# Changing a minibinder at the surface of a benzoate catabolism regulator

A glycine, the one amino acid without a side chain, lies in a loop at this binding site, leaving its backbone open beside a mixture of charged and nonpolar neighbours. The target is the anaerobic benzoate catabolism transcriptional regulator from Bacillota, or possibly one domain of it.

Target sequence: MNKIKALREKLRISIYDIAKVTGLAPSYVSNLEHGRRTNPSLEVMQKISSALGEKVEEVFKLNQEPDKKARMNILK

The starting design is an 84-residue minibinder that meets the target through its first and second helices.

Starting sequence: SPSSEDKVLEYLQRKLETAEPGQLSPFLPIMEIIYERWKKEFEEEKKKGKHGKHSKKEEKEQEERLKILKEIIKKFEKMEKENQ

Folding the sequences together gives this model.
Amino acid sequence: MNKIKALREKLRISIYDIAKVTGLAPSYVSNLEHGRRTNPSLEVMQKISSALGEKVEEVFKLNQEPDKKARMNILK
Amino acid sequence: SPSSEDKVLEYLQRKLETAEPGQLSPFLPIMEIIYERWKKEFEEEKKKGKHGKHSKKEEKEQEERLKILKEIIKKFEKMEKENQ
Repeated sequence: MNKIKALREKLRISIYDIAKVTGLAPSYVSNLEHGRRTNPSLEVMQKISSALGEKVEEVFKLNQEPDKKARMNILK
Repeated sequence: SPSSEDKVLEYLQRKLETAEPGQLSPFLPIMEIIYERWKKEFEEEKKKGKHGKHSKKEEKEQEERLKILKEIIKKFEKMEKENQ
């Protein structure tokens, strides 16, 4: 579902690299990547997406098309 | 054929061209981590000395990739500073 694994592999970085930069626990990042944890906060999604150099909607497959306002399509 | 590092550099250069200003601050630390990792690998290659007929060529390619990555990081820093 999300693109965390695909994008970090493209950059050739690890879950631990993301955890270090974002301040998130490595296990939490792993659980998000594998879909074992769902519904991360906007703040968490922004931290991970920024660490991967991508927009939130690209990493988490949201339907926020070209609108660059901080609107989220997470069924809200 | 391009190395996996060359593909990383291409991806980063594309991000420079398409990134929104002010949205890349946390991405810079990731690029520094990549740089330090590649630098360690380069230093290890140098310490091995000669290990076959291509060691100097590989060493030079690694050094050139480090220079390119550093230039990309500088451009990101400049772009972020100018748009703050």

Every structure here is predicted, and every binding outcome is computed from those structures rather than measured. Each variant is made from the running best, initially the starting design, and compared with it. Changes always refer to binder residues, and target residues are marked as such.

## 1. Ser4 to Trp

Ser4, early in the first helix, rests against target Arg12 and hydrogen bonds to it. Is Ser4 to Trp predicted to help or harm binding?

Result: It harms predicted binding and is dropped. Trp still touches target Arg12, but the hydrogen bond goes, as does the contact between binder Val8 and that arginine. The large ring may be awkward to fit here.

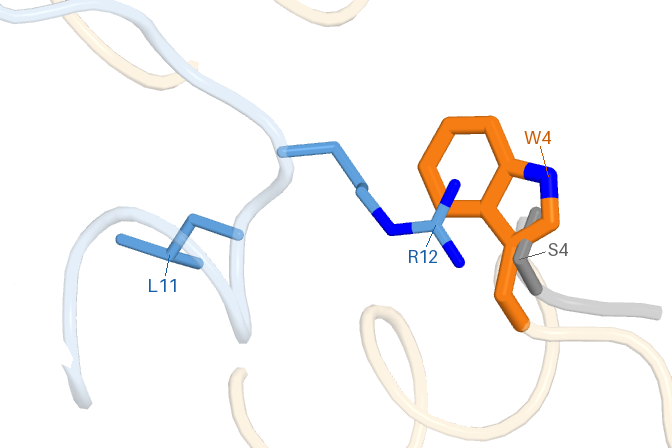
Ser4 to Trp near target Leu11 and Arg12, with the old side chain gray, the new one orange and target residues blue. Only one of the repeated predictions is pictured each time, with dashes for its possible hydrogen bonds; the discussion ignores those that don't recur across predictions.

## 2. Leu12 to Ala

Binder Leu12, in the first helix, only grazes target Leu11. How should Leu12 to Ala rank against the running best in predicted binding?

Result: About level, so Leu stays. Ala makes no lasting target contact. Binder Tyr11 gains a hydrogen bond to the backbone of target Leu52, while Val8 loses touch with target Arg12. The leucine side chain seems to contribute little at this stage.

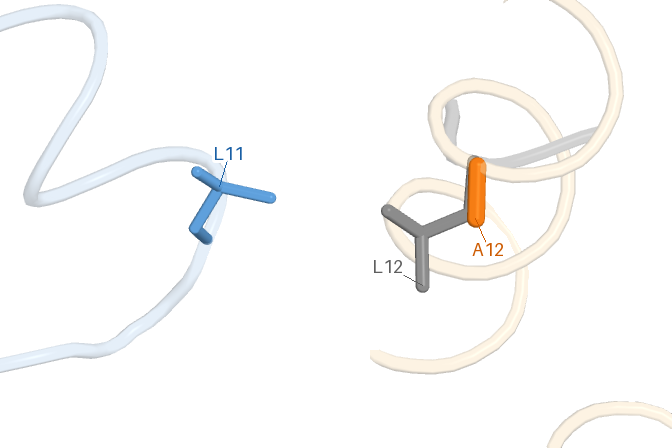
Leu12 to Ala, shown with target Leu11.

## 3. Ser4 to Pro

Ser4 again starts with its packing and hydrogen bond to target Arg12. What binding outcome is expected from Ser4 to Pro?

Result: Likely comparable to the running best, and Ser stays. Pro keeps the packing without the hydrogen bond, and proline is often tolerated in a helix's first turn. The bond therefore looks dispensable, which points toward bulk as the trouble with Trp.

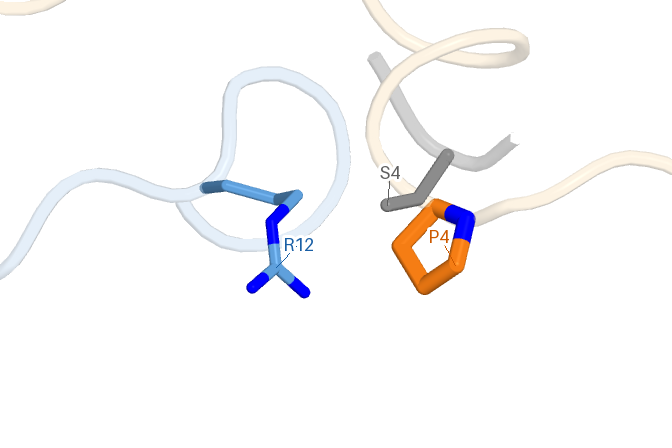
Ser4 to Pro beside target Arg12.

## 4. Tyr11 to Gly and Leu12 to Pro

In the first helix, Tyr11 lies against target Lys10 and Leu11 and hydrogen bonds to target Glu54, while binder Leu12 brushes target Leu11. Do Tyr11 to Gly and Leu12 to Pro strengthen predicted binding?

Result: No, modelled binding becomes far weaker, and the pair is discarded. The binder shifts, leaving the new residues only faintly in touch with the target's Gly53 loop. Ser4 and Val8 leave target Arg12, and a new salt bridge from Arg14 to target Glu54 does not compensate. Glycine and proline both destabilize the middle of a helix, so either could be responsible.

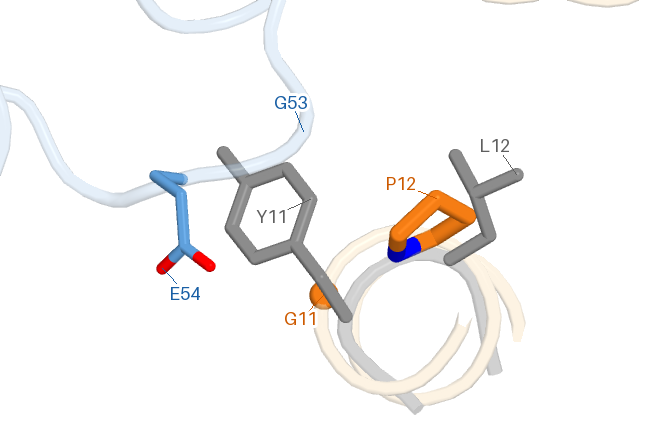
Tyr11 to Gly and Leu12 to Pro near target Gly53 and Glu54, with the old binder laid onto the new pose.

## 5. Pro26 to Trp

Pro26, in the second helix, sits against target Ser50. Is Pro26 to Trp expected to help or harm binding?

Result: Neither, really, in the prediction, so Pro stays. Trp spreads across target Val21, Thr22, Lys47, Ser50 and Ala51, and its backbone hydrogen bonds to target Ser50. The contacts do not explain why this wider coverage brings no gain.

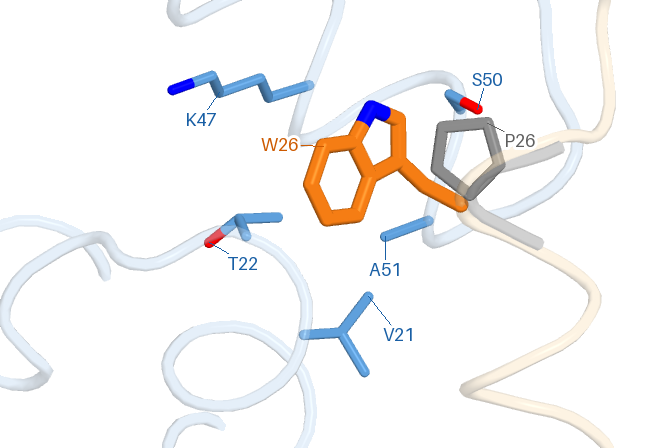
Pro26 to Trp with target Val21, Thr22, Lys47, Ser50 and Ala51.

## 6. Val8 to Gly and Glu20 to Ser

Val8, in the first helix, nestles against target Leu11 and Arg12. Glu20, in a loop, scarcely reaches target Lys55. Where should Val8 to Gly with Glu20 to Ser rank in predicted binding?

Result: Far below the running best, and both changes are dropped. The model cannot place this binder reliably. Gly removes a nonpolar contact and may loosen the helix, making it the likelier cause, though the Ser change is not tested separately.

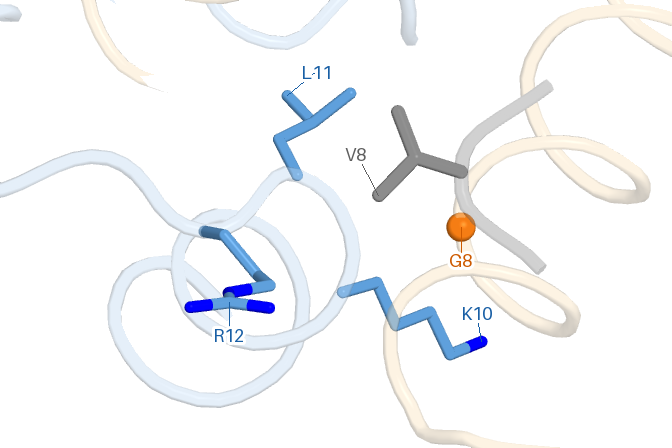
Val8 to Gly near target Lys10, Leu11 and Arg12.

## 7. Phe27 to Leu

Phe27, in the second helix, covers target Leu11, Leu52 and Gly53. What is the expected binding outcome of Phe27 to Leu?

Result: Likely comparable, so Phe is retained. Leu keeps only the contact with target Gly53. A nonpolar group over this exposed backbone may be enough, even without the ring's reach.

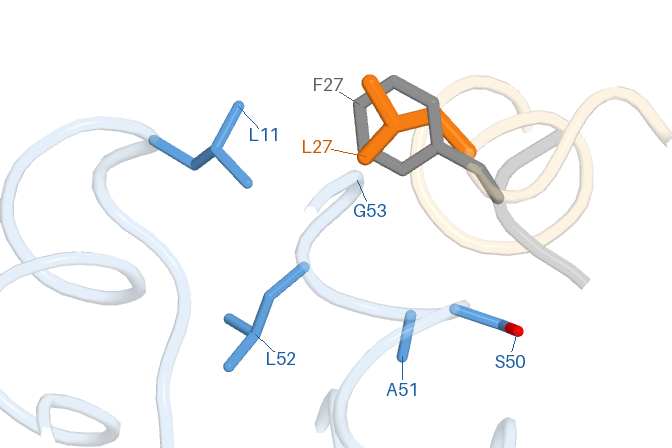
Phe27 to Leu with target Leu11, Ser50, Ala51, Leu52 and Gly53.

## 8. Arg37 to Gln

Arg37, farther along the second helix, forms a salt bridge with target Asp17. Does Arg37 to Gln strengthen binding in the model?

Result: No, predicted binding gets weaker, and Arg stays. Gln still hydrogen bonds to target Asp17 but is neutral, which suggests that the positive charge itself matters.

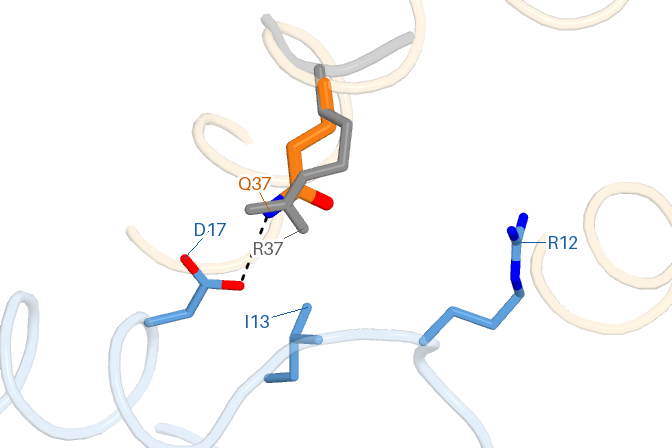
Arg37 to Gln near target Arg12, Ile13 and Asp17.

## 9. Arg37 to Phe

The same salt bridge between Arg37 and target Asp17 is the starting point. Is Arg37 to Phe predicted to help or harm binding?

Result: It greatly harms predicted binding and is rejected. No dependable bound arrangement emerges. Phe offers the aspartate neither a charge nor a hydrogen bond donor, which plausibly explains why it fares worse than Gln.

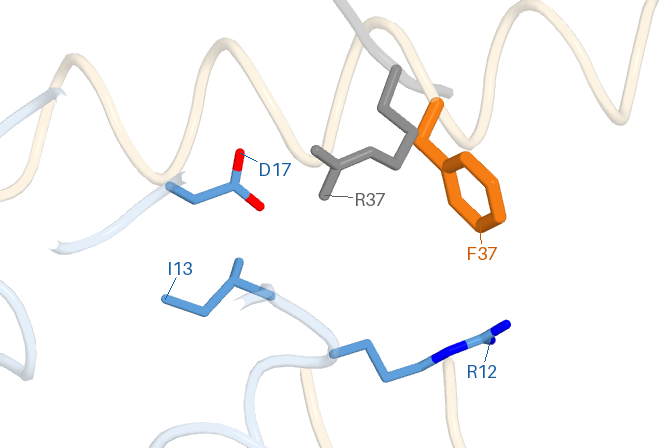
Arg37 to Phe near target Arg12, Ile13 and Asp17.

## 10. Ile33 to Trp

Ile33, a helical turn before Arg37, leans on target Asp17. How should Ile33 to Trp rank in predicted binding?

Result: Far below the running best, so Ile stays. The binder's placement becomes uncertain, leaving no new contacts to interpret. The bulky ring may crowd the target helix or disturb the neighbouring salt bridge.

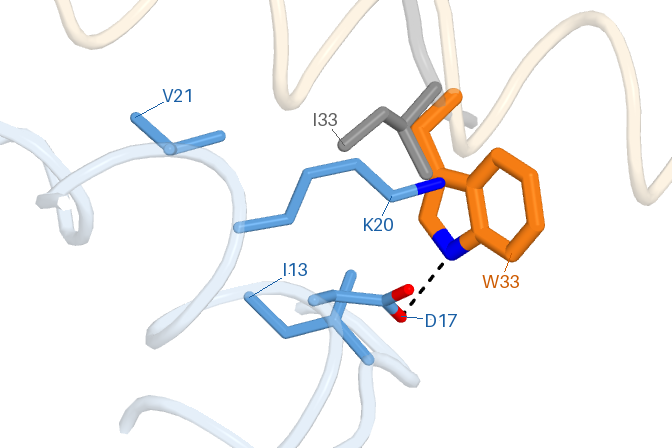
Ile33 to Trp with target Ile13, Asp17, Lys20 and Val21.

## 11. Val8 to Ala and Lys15 to Met

Val8 touches target Leu11 and Arg12. Lys15, also in the first helix, rests on target Gly53, hydrogen bonds to its backbone and forms a salt bridge with target Glu54. What binding outcome is expected from Val8 to Ala with Lys15 to Met?

Result: Likely impaired, and neither change is kept. Ala only skims target Lys10, while Met stays on target Gly53 without the polar interactions. Either the lost packing or the lost charge could account for the decline.

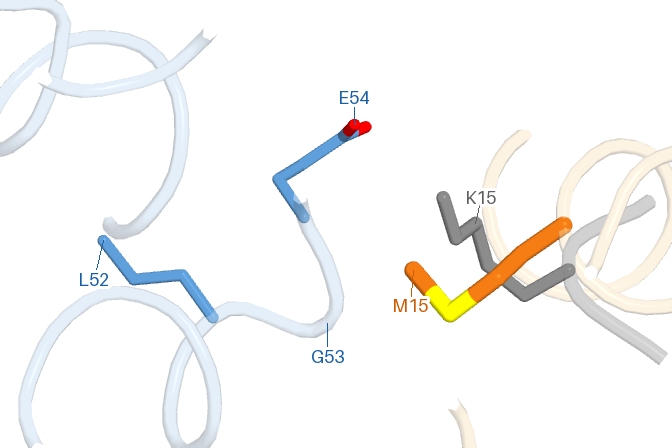
Lys15 to Met beside target Leu52, Gly53 and Glu54.

## 12. Val8 to Pro

Val8 fits against target Leu11 and Arg12. Does Val8 to Pro strengthen predicted binding?

Result: No, modelled binding weakens, so Val remains. Pro touches the same residues, but Ser4 no longer packs against target Arg12. Proline lacks the backbone hydrogen that a helix uses for bonding, so it may distort this stretch.

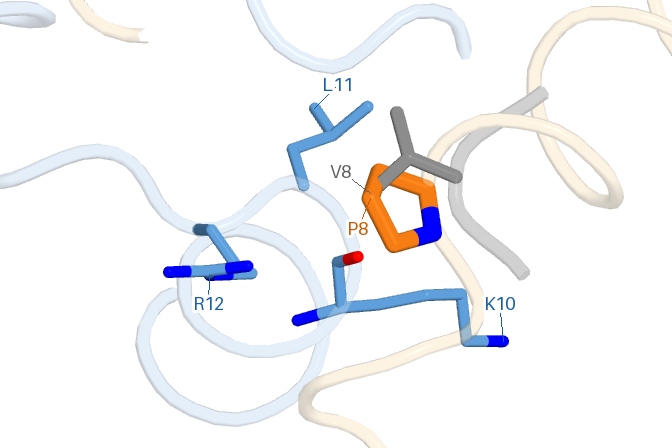
Val8 to Pro near target Lys10, Leu11 and Arg12.

## 13. Tyr11 to Asp

Tyr11 lies along target Lys10 and Leu11 and hydrogen bonds to target Glu54. Is Tyr11 to Asp expected to help or harm binding?

Result: It helps predicted binding, and this variant becomes the running best. Asp packs against target Lys10 and forms a salt bridge with it, although it also sits near the negative target Glu54. Binder Arg14 now pairs with that glutamate while approaching the positive target Lys10, and Lys15 loses its hydrogen bond to target Gly53. The new opposite-charge pairs apparently outweigh the repulsions.

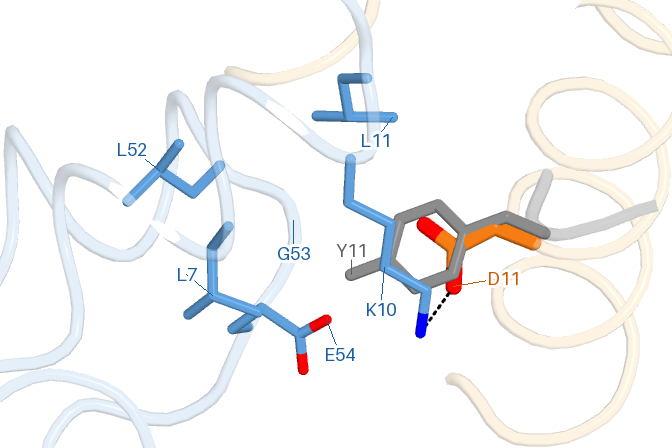
Tyr11 to Asp with target Leu7, Lys10, Leu11, Leu52, Gly53 and Glu54.

## 14. Asp11 to Glu and Lys15 to Gln

Asp11 pairs with target Lys10. Lys15 now touches target Leu11 and Gly53 and still bridges to target Glu54. Where should Asp11 to Glu with Lys15 to Gln rank in predicted binding?

Result: Below the running best, so both are dropped. Glu preserves the salt bridge and reaches target Leu11. Gln hydrogen bonds to the backbone of target Leu52 but cannot form a salt bridge with target Glu54. That lost charge is a reasonable suspect, though the longer acid may also contribute.

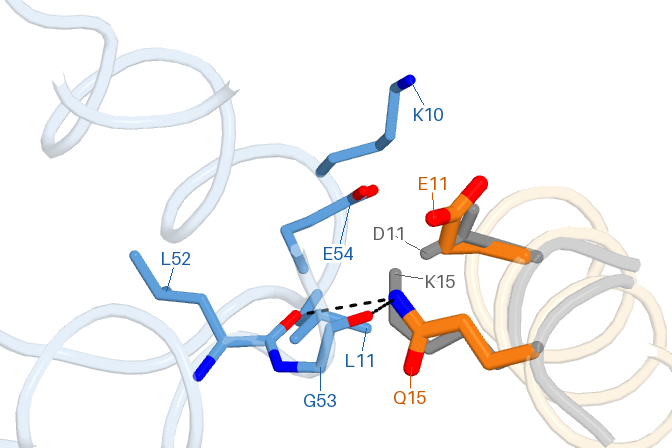
Lys15 to Gln and Asp11 to Glu near target Lys10, Leu11, Leu52, Gly53 and Glu54.

## 15. Pro26 to Ala

Pro26 still rests on target Ser50. What is the expected binding outcome of Pro26 to Ala?

Result: Likely improved, and Ala26 joins Asp11 in the running best. Ala keeps the contact and adds a backbone hydrogen bond to target Ser50. Trp made such a bond without benefit, albeit before the Asp11 change, so the advantage may depend on replacing proline with something compact.

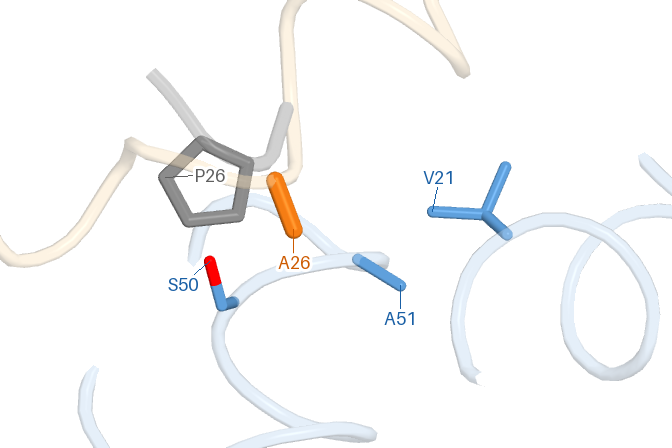
Pro26 to Ala beside target Val21, Ser50 and Ala51.

## 16. Phe27 to Lys

Phe27 now contacts target Leu11, Ala51, Leu52 and Gly53. Does Phe27 to Lys strengthen binding in the model?

Result: No, predicted binding is much weaker, and Phe stays. The model finds no convincing placement for the binder. Since Leu is tolerated here, the likely problem is burying a charge against a largely nonpolar patch.

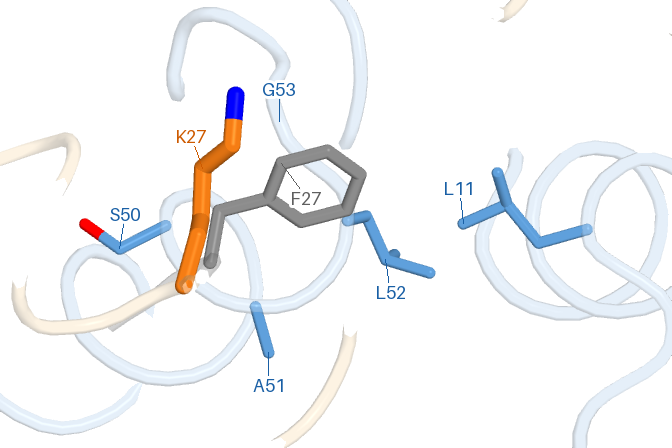
Phe27 to Lys with target Leu11, Ser50, Ala51, Leu52 and Gly53.

## 17. Lys15 to Phe

Lys15 lies against target Leu11 and Gly53, its charge paired with target Glu54. Is Lys15 to Phe predicted to help or harm binding?

Result: It harms predicted binding severely and is discarded. Phe retains only target Gly53. Val8 loses target Arg12 and Asp11 no longer packs against target Lys10, although Glu41 gains a salt bridge with target Arg12. As with the Met and Gln variants, the missing positive charge may be costly, and the rigid ring may add to the damage.

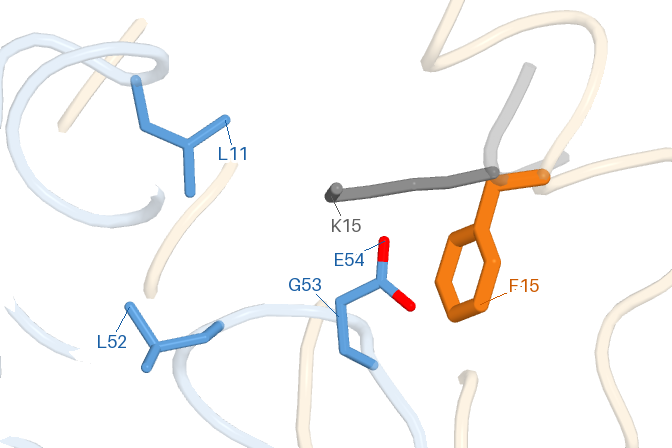
Lys15 to Phe near target Leu11, Leu52, Gly53 and Glu54.

## 18. Glu5 to Gln and Ala26 to Val

Glu5, in the first helix, makes marginal contact with target Arg12. Ala26 touches target Ser50 and bonds to it through the backbone. How should Glu5 to Gln with Ala26 to Val rank in predicted binding?

Result: Above the running best, and both changes carry forward. Gln has no stable target contact. Val gives up the hydrogen bond but fits against target Val21, Ser50 and Ala51. Nearby, Gln23 gains contact with target Ser50 and a hydrogen bond to the backbone of target Glu54, while Phe27 leaves target Leu11. Snugger nonpolar packing is a plausible explanation, but no variant separates the two changes.

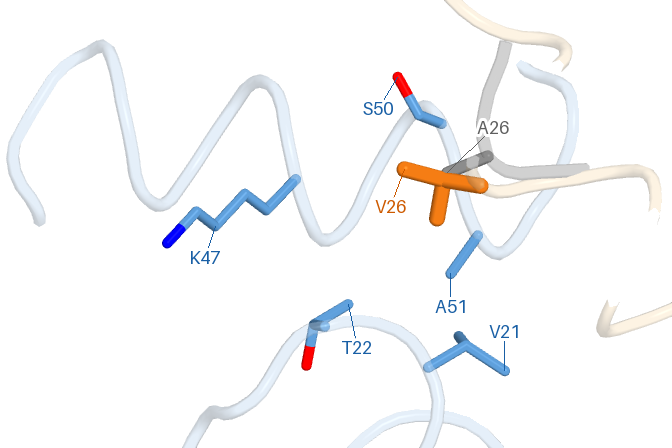
Ala26 to Val with target Val21, Thr22, Lys47, Ser50 and Ala51.

## 19. Asp11 to Tyr

Asp11 forms its salt bridge with target Lys10, close to target Glu54. What binding outcome is expected from Asp11 to Tyr, which restores the original residue?

Result: Likely much impaired, so Asp stays. Tyr packs against target Lys10 and Leu11 and hydrogen bonds to target Glu54 and the backbone of target Leu52. Binder Leu12 and Lys15 both lose contact with target Leu11. Together with the forward change, this suggests that a short acid paired with the lysine is worth more than the ring's contacts.

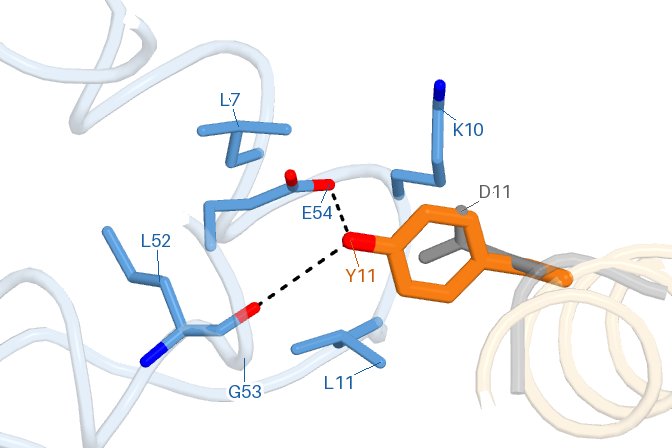
Asp11 to Tyr with target Leu7, Lys10, Leu11, Leu52, Gly53 and Glu54.

## The final design

The best design overall is variant 18, which carries Glu5 to Gln, Tyr11 to Asp and Pro26 to Val. Its predicted binding is far better than that of the starting design, and its interface is modelled with confidence.

Final sequence: SPSSQDKVLEDLQRKLETAEPGQLSVFLPIMEIIYERWKKEFEEEKKKGKHGKHSKKEEKEQEERLKILKEIIKKFEKMEKENQ

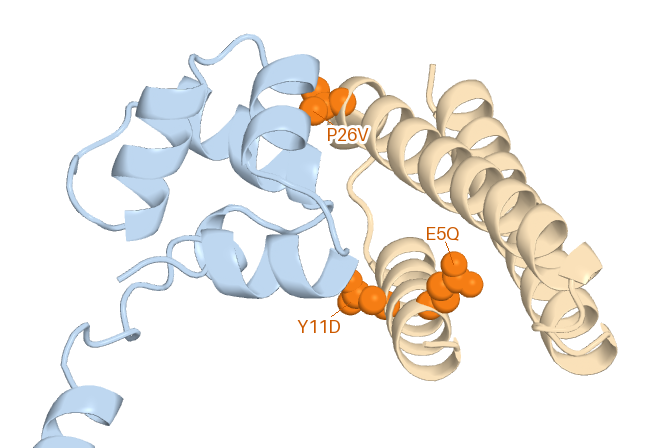
The whole final complex, with the target pale blue, the binder pale orange and the side chains that differ from the start as orange spheres.

## What this target wants from a binder

The predictions favor matched charges around a nonpolar centre. On the binder, that means a short acid at position 11 for target Lys10, lysine at 15 for target Glu54, and arginine at 37 for target Asp17. Arg14 also pairs with target Glu54, though it is never varied.

Between these charges, the predictions favor valine at 8 against target Leu11 and Arg12, a compact Ala or Val at 26 by target Ser50, and a nonpolar Phe or Leu at 27 over target Gly53. Binder Pro29, Ile30 and Ile34 cover the patch around target Ile13 and Val21, but alternatives to them are untested.

The predictions argue against large rings at positions 4, 15, 33 and 37, tyrosine at 11, lysine at 27, and removing the positive charge at 15 or 37. Variants with glycine or proline at positions 8, 11 or 12 also fare poorly, though mostly as paired changes. Broader contact alone, as with Trp26, brings no predicted gain.